Side-Chain Changes in a Nanobody Designed Against a Mycobacterial Peptidase

An aspartate on a surface loop was the most distinctive residue of the chosen site on the target, a peptidase S1 domain-containing protein from Mycobacteriaceae. All structures and binding effects described here were inferred by computation, and none was measured.

Target sequence: MEKPVWVTAPWTGKVNENKAGDQFGGTPVPGITIAQANGESSPSRCTLGAAVRTAEGAPAFITAGHCDERPGNQLWLYPSADISGVDTVHLPKPYTDVTDTDGKPDPDTGVVNDSALVPLSGLNPAATVIASRYRIAGMLTATAAKELAPKTPICFDGAVSGVRCGVVTGDTGGVLGFSREPGAPAPFISPGDSGAPVFVLDSQGRAALVGLLSERVGEGIGWASYLDSALSKMNAAVFLDSKVAPFKGVDFSRRTVG

Starting nanobody: QVQLQESGGGLVQAGGSLRLSCAASGHTDSIRNMGWFRQAPGKEREFVGAIRLKTGSTSYADSVKDRFTISRDNAKNTVYLEMNNLKPEDTAVYYCAAARFRLLLTLLPSDVDYWGQGTQVTVSS

Computed backbone of the complex, before any changes:
Amino acid sequence: MEKPVWVTAPWTGKVNENKAGDQFGGTPVPGITIAQANGESSPSRCTLGAAVRTAEGAPAFITAGHCDERPGNQLWLYPSADISGVDTVHLPKPYTDVTDTDGKPDPDTGVVNDSALVPLSGLNPAATVIASRYRIAGMLTATAAKELAPKTPICFDGAVSGVRCGVVTGDTGGVLGFSREPGAPAPFISPGDSGAPVFVLDSQGRAALVGLLSERVGEGIGWASYLDSALSKMNAAVFLDSKVAPFKGVDFSRRTVG
Amino acid sequence: QVQLQESGGGLVQAGGSLRLSCAASGHTDSIRNMGWFRQAPGKEREFVGAIRLKTGSTSYADSVKDRFTISRDNAKNTVYLEMNNLKPEDTAVYYCAAARFRLLLTLLPSDVDYWGQGTQVTVSS
């Protein structure tokens, strides 16, 4: 099979706080807000990344490890853009399997670790579809992700920013760098986008996962931690969408279900 | 409610050094990042540098890199800006800033939850 050509997609625009949809929801899907209780302070809000099967065979979502600001605290979803806290869907467990090297590569592996699991009791079929549109058909190996050519189109789906694409700048210190396109509005990434799925798209709209949004640098640069490396560390696998043919070839990780 | 109090501003000759302090008080347990912005007359407020309070990791604007150093004293809830080799273009009001989000290596003004009142730094030639 020939290698896919990775393409860009139009920016969906920042999420309007008065709208319900794929950036908020009471059912776990990629790209929606997840919140952690922070005592009397405002909750810590991040983005759900991707549905995974844990080493124990259980369903979960993966997000950024730095989202776990208060270990052991309650997690919830917002069923709508009303983030007042009156209407929430509580999740059964706190973050687990949390790793956060604070933007510094692990000396043994050379990659930054920034991941956490959100344990779940089950998944709905939409859990493998980004922004109700881009079906997850694979994940790049960490090697293939590191070797993405500069200027390759690459996207994320952040709970604040929506679906937004830029271009690869390359591996830097154990994360994958990517930047907004010239002339695109700044800032490229907003607080709350942490843990967003970072992915490449083919011309058919199939998504291959690359990483989790870990850091913003300045107004125009993002860093993604490598998803394949995170799943390898925790012996987990990402769920693929059942309605699209999976990507095949040496660039695609075998840490998949489906 | 968090209050930020800057100190240490003043007049200094070009090539000189100055140390600013910012003490945080009130409900400080939610603050993840602190940093410094500056605003010259007629210009927009610009990022100078920031520090993550938990880890001490720092970031700096290109214009001040290698000349300015940010440090912290968590026991005193205080962040410092050591400014060396000062230039006339460093003349500005310097503002302490605090944010509840850890994600940010570079703070934008819209990310800041709490501002200090500002302290004037003037670098004469």

Residues were numbered sequentially along each chain, without an antibody numbering scheme. The aspartate, target Asp102, initially met the binder's CDR2 and Arg102 of CDR3. The rest of CDR3 lay along the target's Ser214–Val217 strand and neighbouring loops. Every swap was made in the binder, starting from the best design so far, called the parent.

Step 1. Ser57→Arg, in CDR2, increased predicted affinity relative to the parent. Serine had offered only a hydrogen bond to target Asp102. Arginine lay against that residue, hydrogen-bonded to its backbone and formed salt bridges with both it and Glu215, while binder Leu105 gained contact with target Val217. A long, positive side chain apparently suited this acidic patch, and the swap was carried forward.

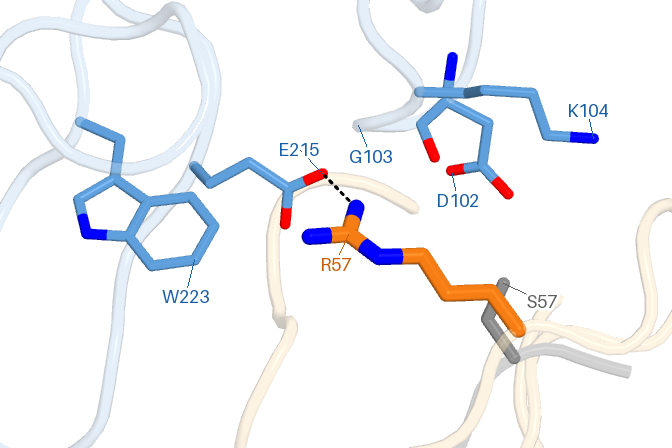
Ser57→Arg beside target Asp102 and Glu215, with the old side chain in gray, the new one in orange and target residues in blue. These views use one predicted model apiece and draw its polar contacts as dashes; the discussion ignores those that don't recur across predictions.

Step 2. The Arg57→Ala variant's computed affinity was far lower than the parent's. A methyl group could supply neither arginine's salt bridges to target Asp102 and Glu215 nor the hydrogen bond that serine had made. The complex could not be modelled reliably, and Arg57 stayed.

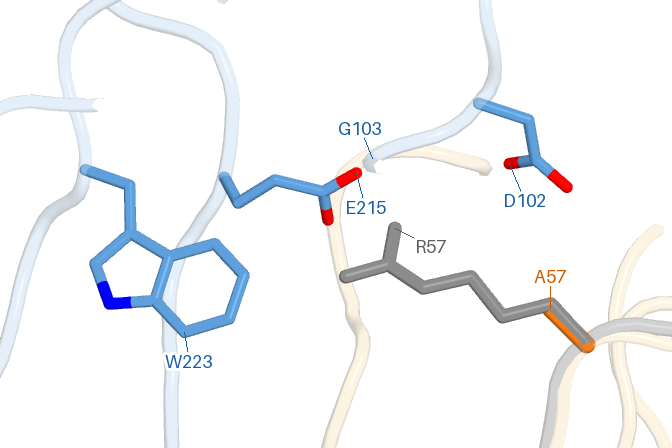
Arg57→Ala near target Asp102, Gly103 and Glu215.

Step 3. Arg52→Met, also in CDR2, produced much looser predicted binding. Arginine had rested against target Asp102 and paired with its charge and that of Glu215. Methionine, long but neutral, held no consistent contact, which suggested that charge mattered here. A new backbone hydrogen bond from binder Thr106 to target Arg216 did not compensate, and the swap was dropped.

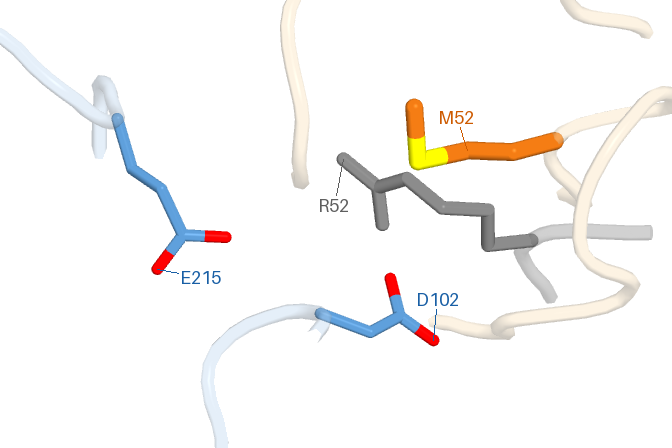
Arg52→Met facing target Asp102 and Glu215.

Step 4. With Arg57→Ser and the CDR3 swap Leu105→Phe in place, the binder was predicted to underperform the parent. Serine hydrogen-bonded to target Asp102 but gave up the salt bridges, and binder Arg52 no longer nestled against that aspartate. Phenylalanine kept leucine's backbone bond to target Arg216 and its contact with Val217, but lost Trp223. Either swap could have been responsible, and neither was kept.

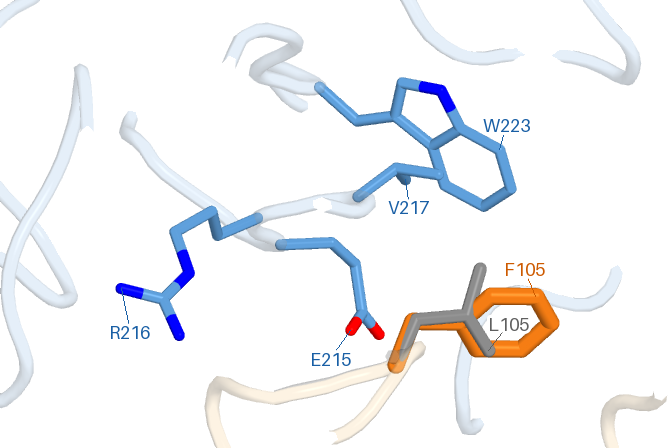
Leu105→Phe among target Arg216, Val217 and Trp223.

Step 5. When Leu108→Phe was applied in CDR3, the association was expected to weaken. Leucine had lain against target Arg216 and Glu219, and the ring reached Pro187 and Gly218 as well. Meanwhile, binder Leu105 traded target Val217 for Glu215. The broader contact may have unsettled the loop, though the cause was unclear, and leucine was retained.

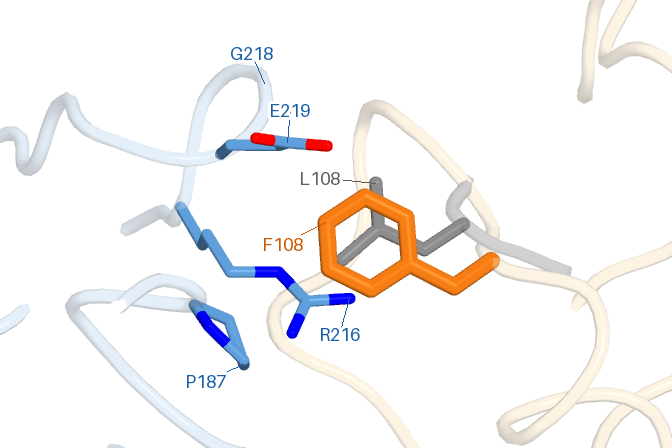
Leu108→Phe beside target Pro187, Arg216, Gly218 and Glu219.

Step 6. Under Arg52→Ile and the CDR3 swap Phe101→Ile, modelled binding was much worse. The parent had used Arg52 for salt bridges to target Asp102 and Glu215, and Phe101 to cover Pro191. The variant had no dependable placement and was discarded. Losing the charge was consistent with step 3, but the second swap could also have contributed.

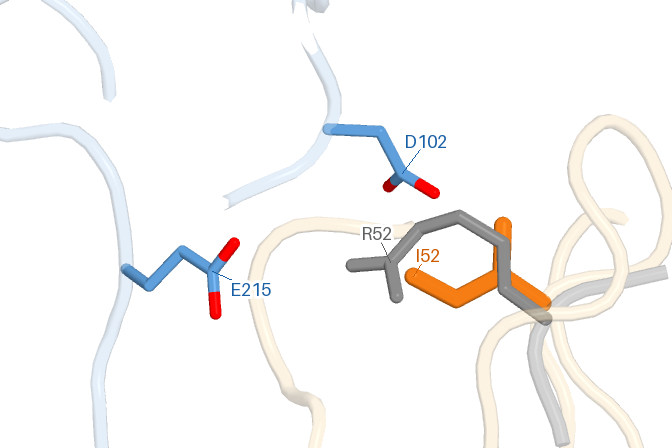
Arg52→Ile near target Asp102 and Glu215.

Step 7. Thr106→Gln, in CDR3, raised predicted affinity above the parent's. Threonine had simply rested on target Gly218, whereas glutamine leaned against Val217 and made a main-chain hydrogen bond with Gly218. Because that bond involved only backbone atoms, the unbranched side chain probably helped indirectly, by letting the loop settle along the end of the strand. This variant became the parent.

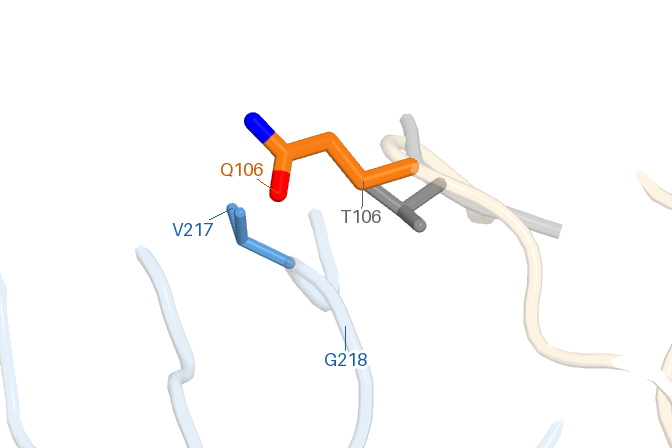
Thr106→Gln alongside target Val217 and Gly218.

Step 8. With Leu104→Tyr and Leu105→Val together in CDR3, computed affinity was higher than the parent's. Tyrosine kept leucine's contact with target Pro191 and added Arg216, whose side chain can stack well with an aromatic ring. Valine, which favors extended backbones, preserved the contacts with Val217 and Trp223 and the main-chain bond to Arg216; it gained Glu215 but lost the bond to Gly218. Binder Leu103 exchanged target Ser194 for Ser190 and Pro191, and binder Asp29 lost its salt bridge to target Arg70. Both swaps were carried forward, although their contributions could not be separated.

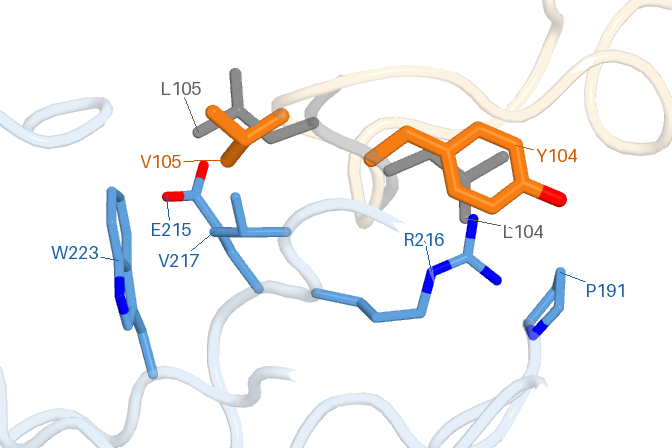
Leu104→Tyr and Leu105→Val among target Pro191, Glu215, Arg216, Val217 and Trp223.

Step 9. Thr55→Ile, in CDR2, gave far looser predicted binding than the parent. Threonine had sat against target Asp102 and hydrogen-bonded to it. Isoleucine is similarly branched but larger and has no hydroxyl, so it probably set a nonpolar group against the carboxylate. No trustworthy arrangement of the complex emerged, and threonine stayed.

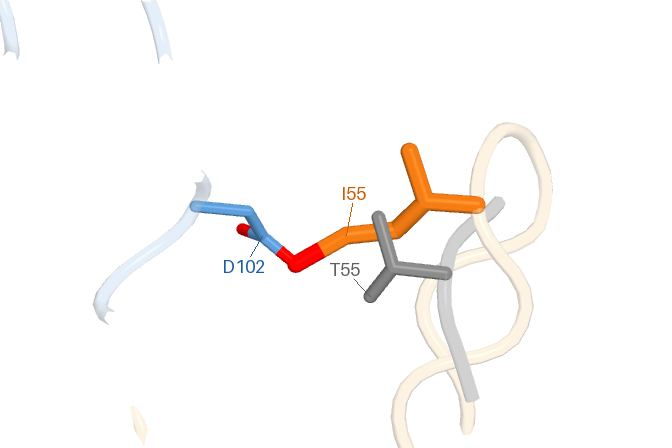
Thr55→Ile next to target Asp102.

Step 10. Carrying Phe101→Pro and Leu103→Arg, the binder fell far short of the parent in predicted binding. Phe101 had covered target Pro191, while Leu103 had fitted among Ile189, Ser190, Pro191, Glu215 and Arg216, with a backbone bond to the last. The variant's position on the target was too uncertain to interpret. Proline may have distorted CDR3, or arginine may have been ill suited to leucine's niche. Both were rejected.

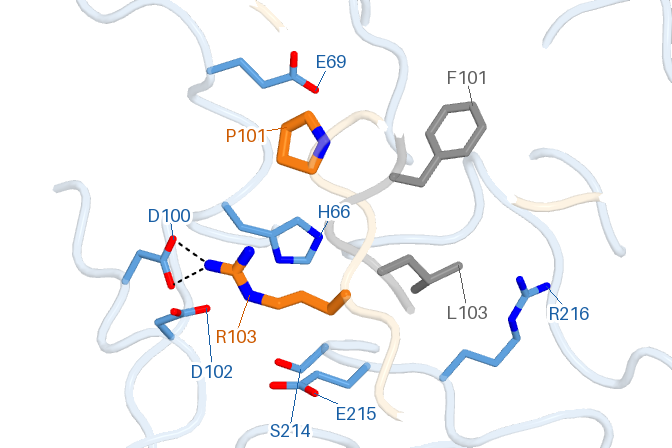
Phe101→Pro and Leu103→Arg near target His66, Asp100, Glu215 and Arg216.

Step 11. When Leu103→Val was applied alone, binding was expected to weaken sharply. The shorter side chain only grazed target Glu215 and Arg216, and the nanobody shifted. Binder Asp29 picked up target Asn38, Ser41 and Ser42, but Arg57 lost its salt bridges to Asp102 and Glu215, and binder Arg102 lost its bridge to Asp102. Leucine's reach and shape seemed to hold the wider interface in register, and it was retained.

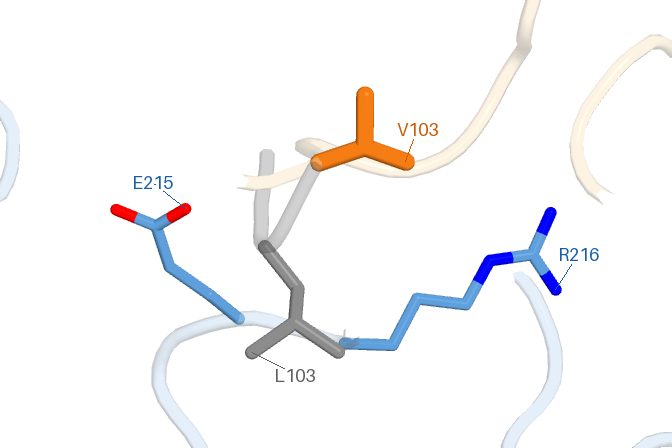
Leu103→Val by target Glu215 and Arg216, with the old binder laid onto the new pose.

Step 12. Under Gln106→His, computed binding was worse than the parent's. Histidine still touched target Val217, but the main-chain hydrogen bond to Gly218 disappeared. Like threonine earlier, the stiffer ring may have kept the backbone from approaching closely enough, and glutamine remained.

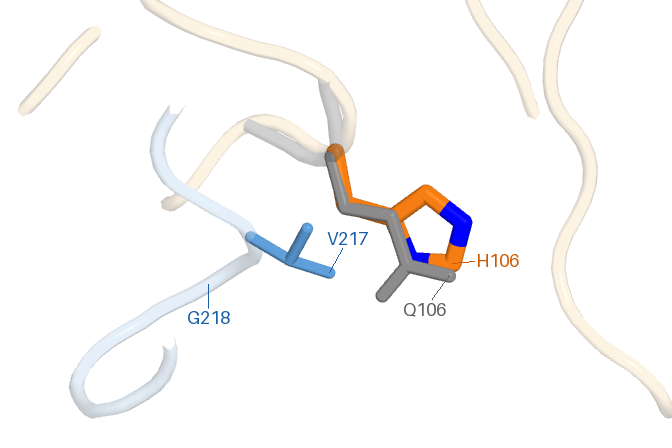
Gln106→His beside target Val217 and Gly218.

Step 13. Arg32→Tyr in CDR1, combined with Phe101→Gly, greatly decreased predicted affinity. Arginine had formed a salt bridge with target Glu69, albeit close to the like-charged Arg70; tyrosine hydrogen-bonded to Asp102 instead. Glycine left Pro191 without its aromatic partner. Binder Arg102 also lost its bridge to target Glu215, and Gln106 its bond to Gly218. A more flexible CDR3 was one possible cause, but neither swap was isolated, and both were dropped.

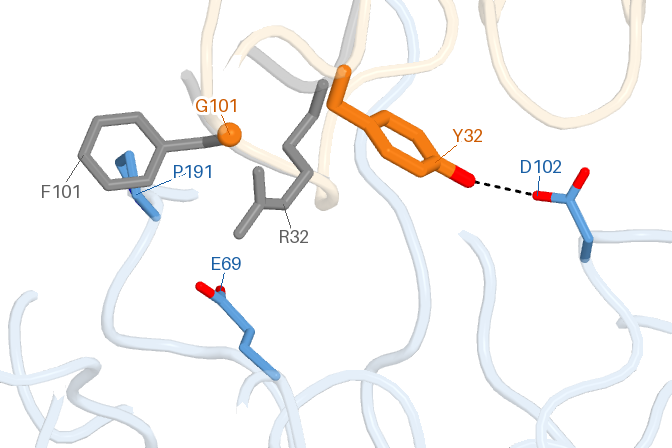
Arg32→Tyr and Phe101→Gly with target Glu69, Asp102 and Pro191.

Step 14. For Arg102→Lys with Leu103→Tyr, modelled affinity was far below the parent's. Binder Arg102 had lain against target His66 and bridged Asp100, Asp102 and Glu215. Lysine, with its more compact charged group, kept only His66 and Asp100. Tyrosine met His66 and Glu215, giving up leucine's contacts with Ile189–Pro191 and Arg216, and binder Gln106 came away from Val217 and Gly218. The blame could not be divided, and the parent stood.

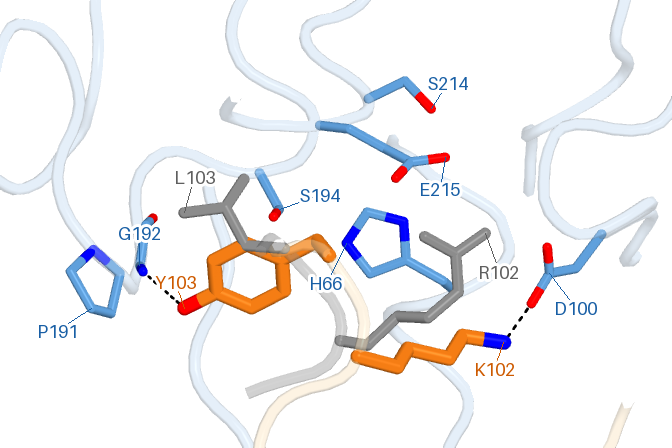
Arg102→Lys and Leu103→Tyr among target His66, Asp100, Pro191 and Glu215.

Step 15. Arg57→Ser, this time alone, produced much looser predicted binding. In place of arginine's hold on target Asp102 and Glu215, serine merely brushed Lys104, and binder Gln106 lost its backbone bond to target Gly218. The remodelled CDR3 evidently could not make up for the missing charge, so Arg57 stayed.

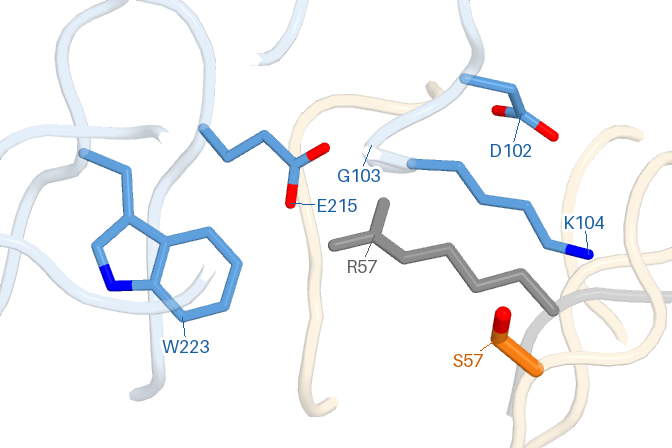
Arg57→Ser near target Asp102, Lys104 and Glu215.

Step 16. With Thr55→Asn in place, the binder was predicted to underperform the parent. Asparagine touched and hydrogen-bonded to target Asp102 just as threonine had, so the contacts did not explain the decline. The penalty was milder than with isoleucine, consistent with a preference for a hydrogen-bond donor. Threonine was retained.

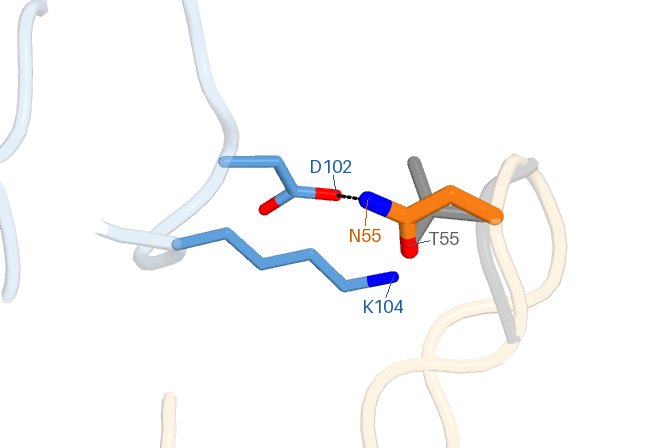
Thr55→Asn beside target Asp102 and Lys104.

The best design was therefore that of step 8, which combined Ser57→Arg, Leu104→Tyr, Leu105→Val and Thr106→Gln. Its interface was modelled with confidence, and its predicted binding was far better than that of the starting nanobody.

Final nanobody: QVQLQESGGGLVQAGGSLRLSCAASGHTDSIRNMGWFRQAPGKEREFVGAIRLKTGRTSYADSVKDRFTISRDNAKNTVYLEMNNLKPEDTAVYYCAAARFRLYVQLLPSDVDYWGQGTQVTVSS

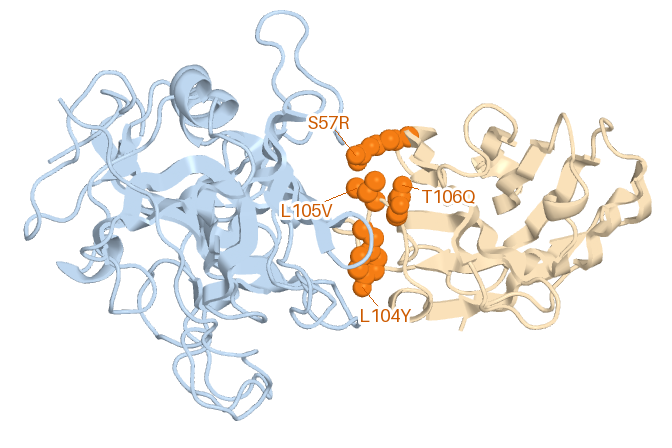
The whole final complex, with the target in pale blue, the binder in pale orange and side chains that differ from the start as orange spheres.

The predictions favored a binder that answered the target's Asp100, Asp102 and Glu215 with positive charge. Arginine at binder positions 52 and 57 had the clearest support, with a small hydroxyl-bearing side chain at 55. Binder Arg102 joined the same network, although it was only ever changed alongside another residue, as were Arg32, opposite target Glu69, and Phe101, over Pro191.

Along the target strand, the predictions favored close fit and backbone pairing: leucine at binder position 103, Tyr104 and Val105 as a pair spanning target Pro191, Arg216, Val217 and Trp223, and a flexible glutamine at 106 that allowed bonding to Gly218. They disfavored neutral replacements for the CDR2 arginines, a nonpolar residue at 55, a shorter side chain at 103, and rings at 106 or 108, even where a ring touched more of the target.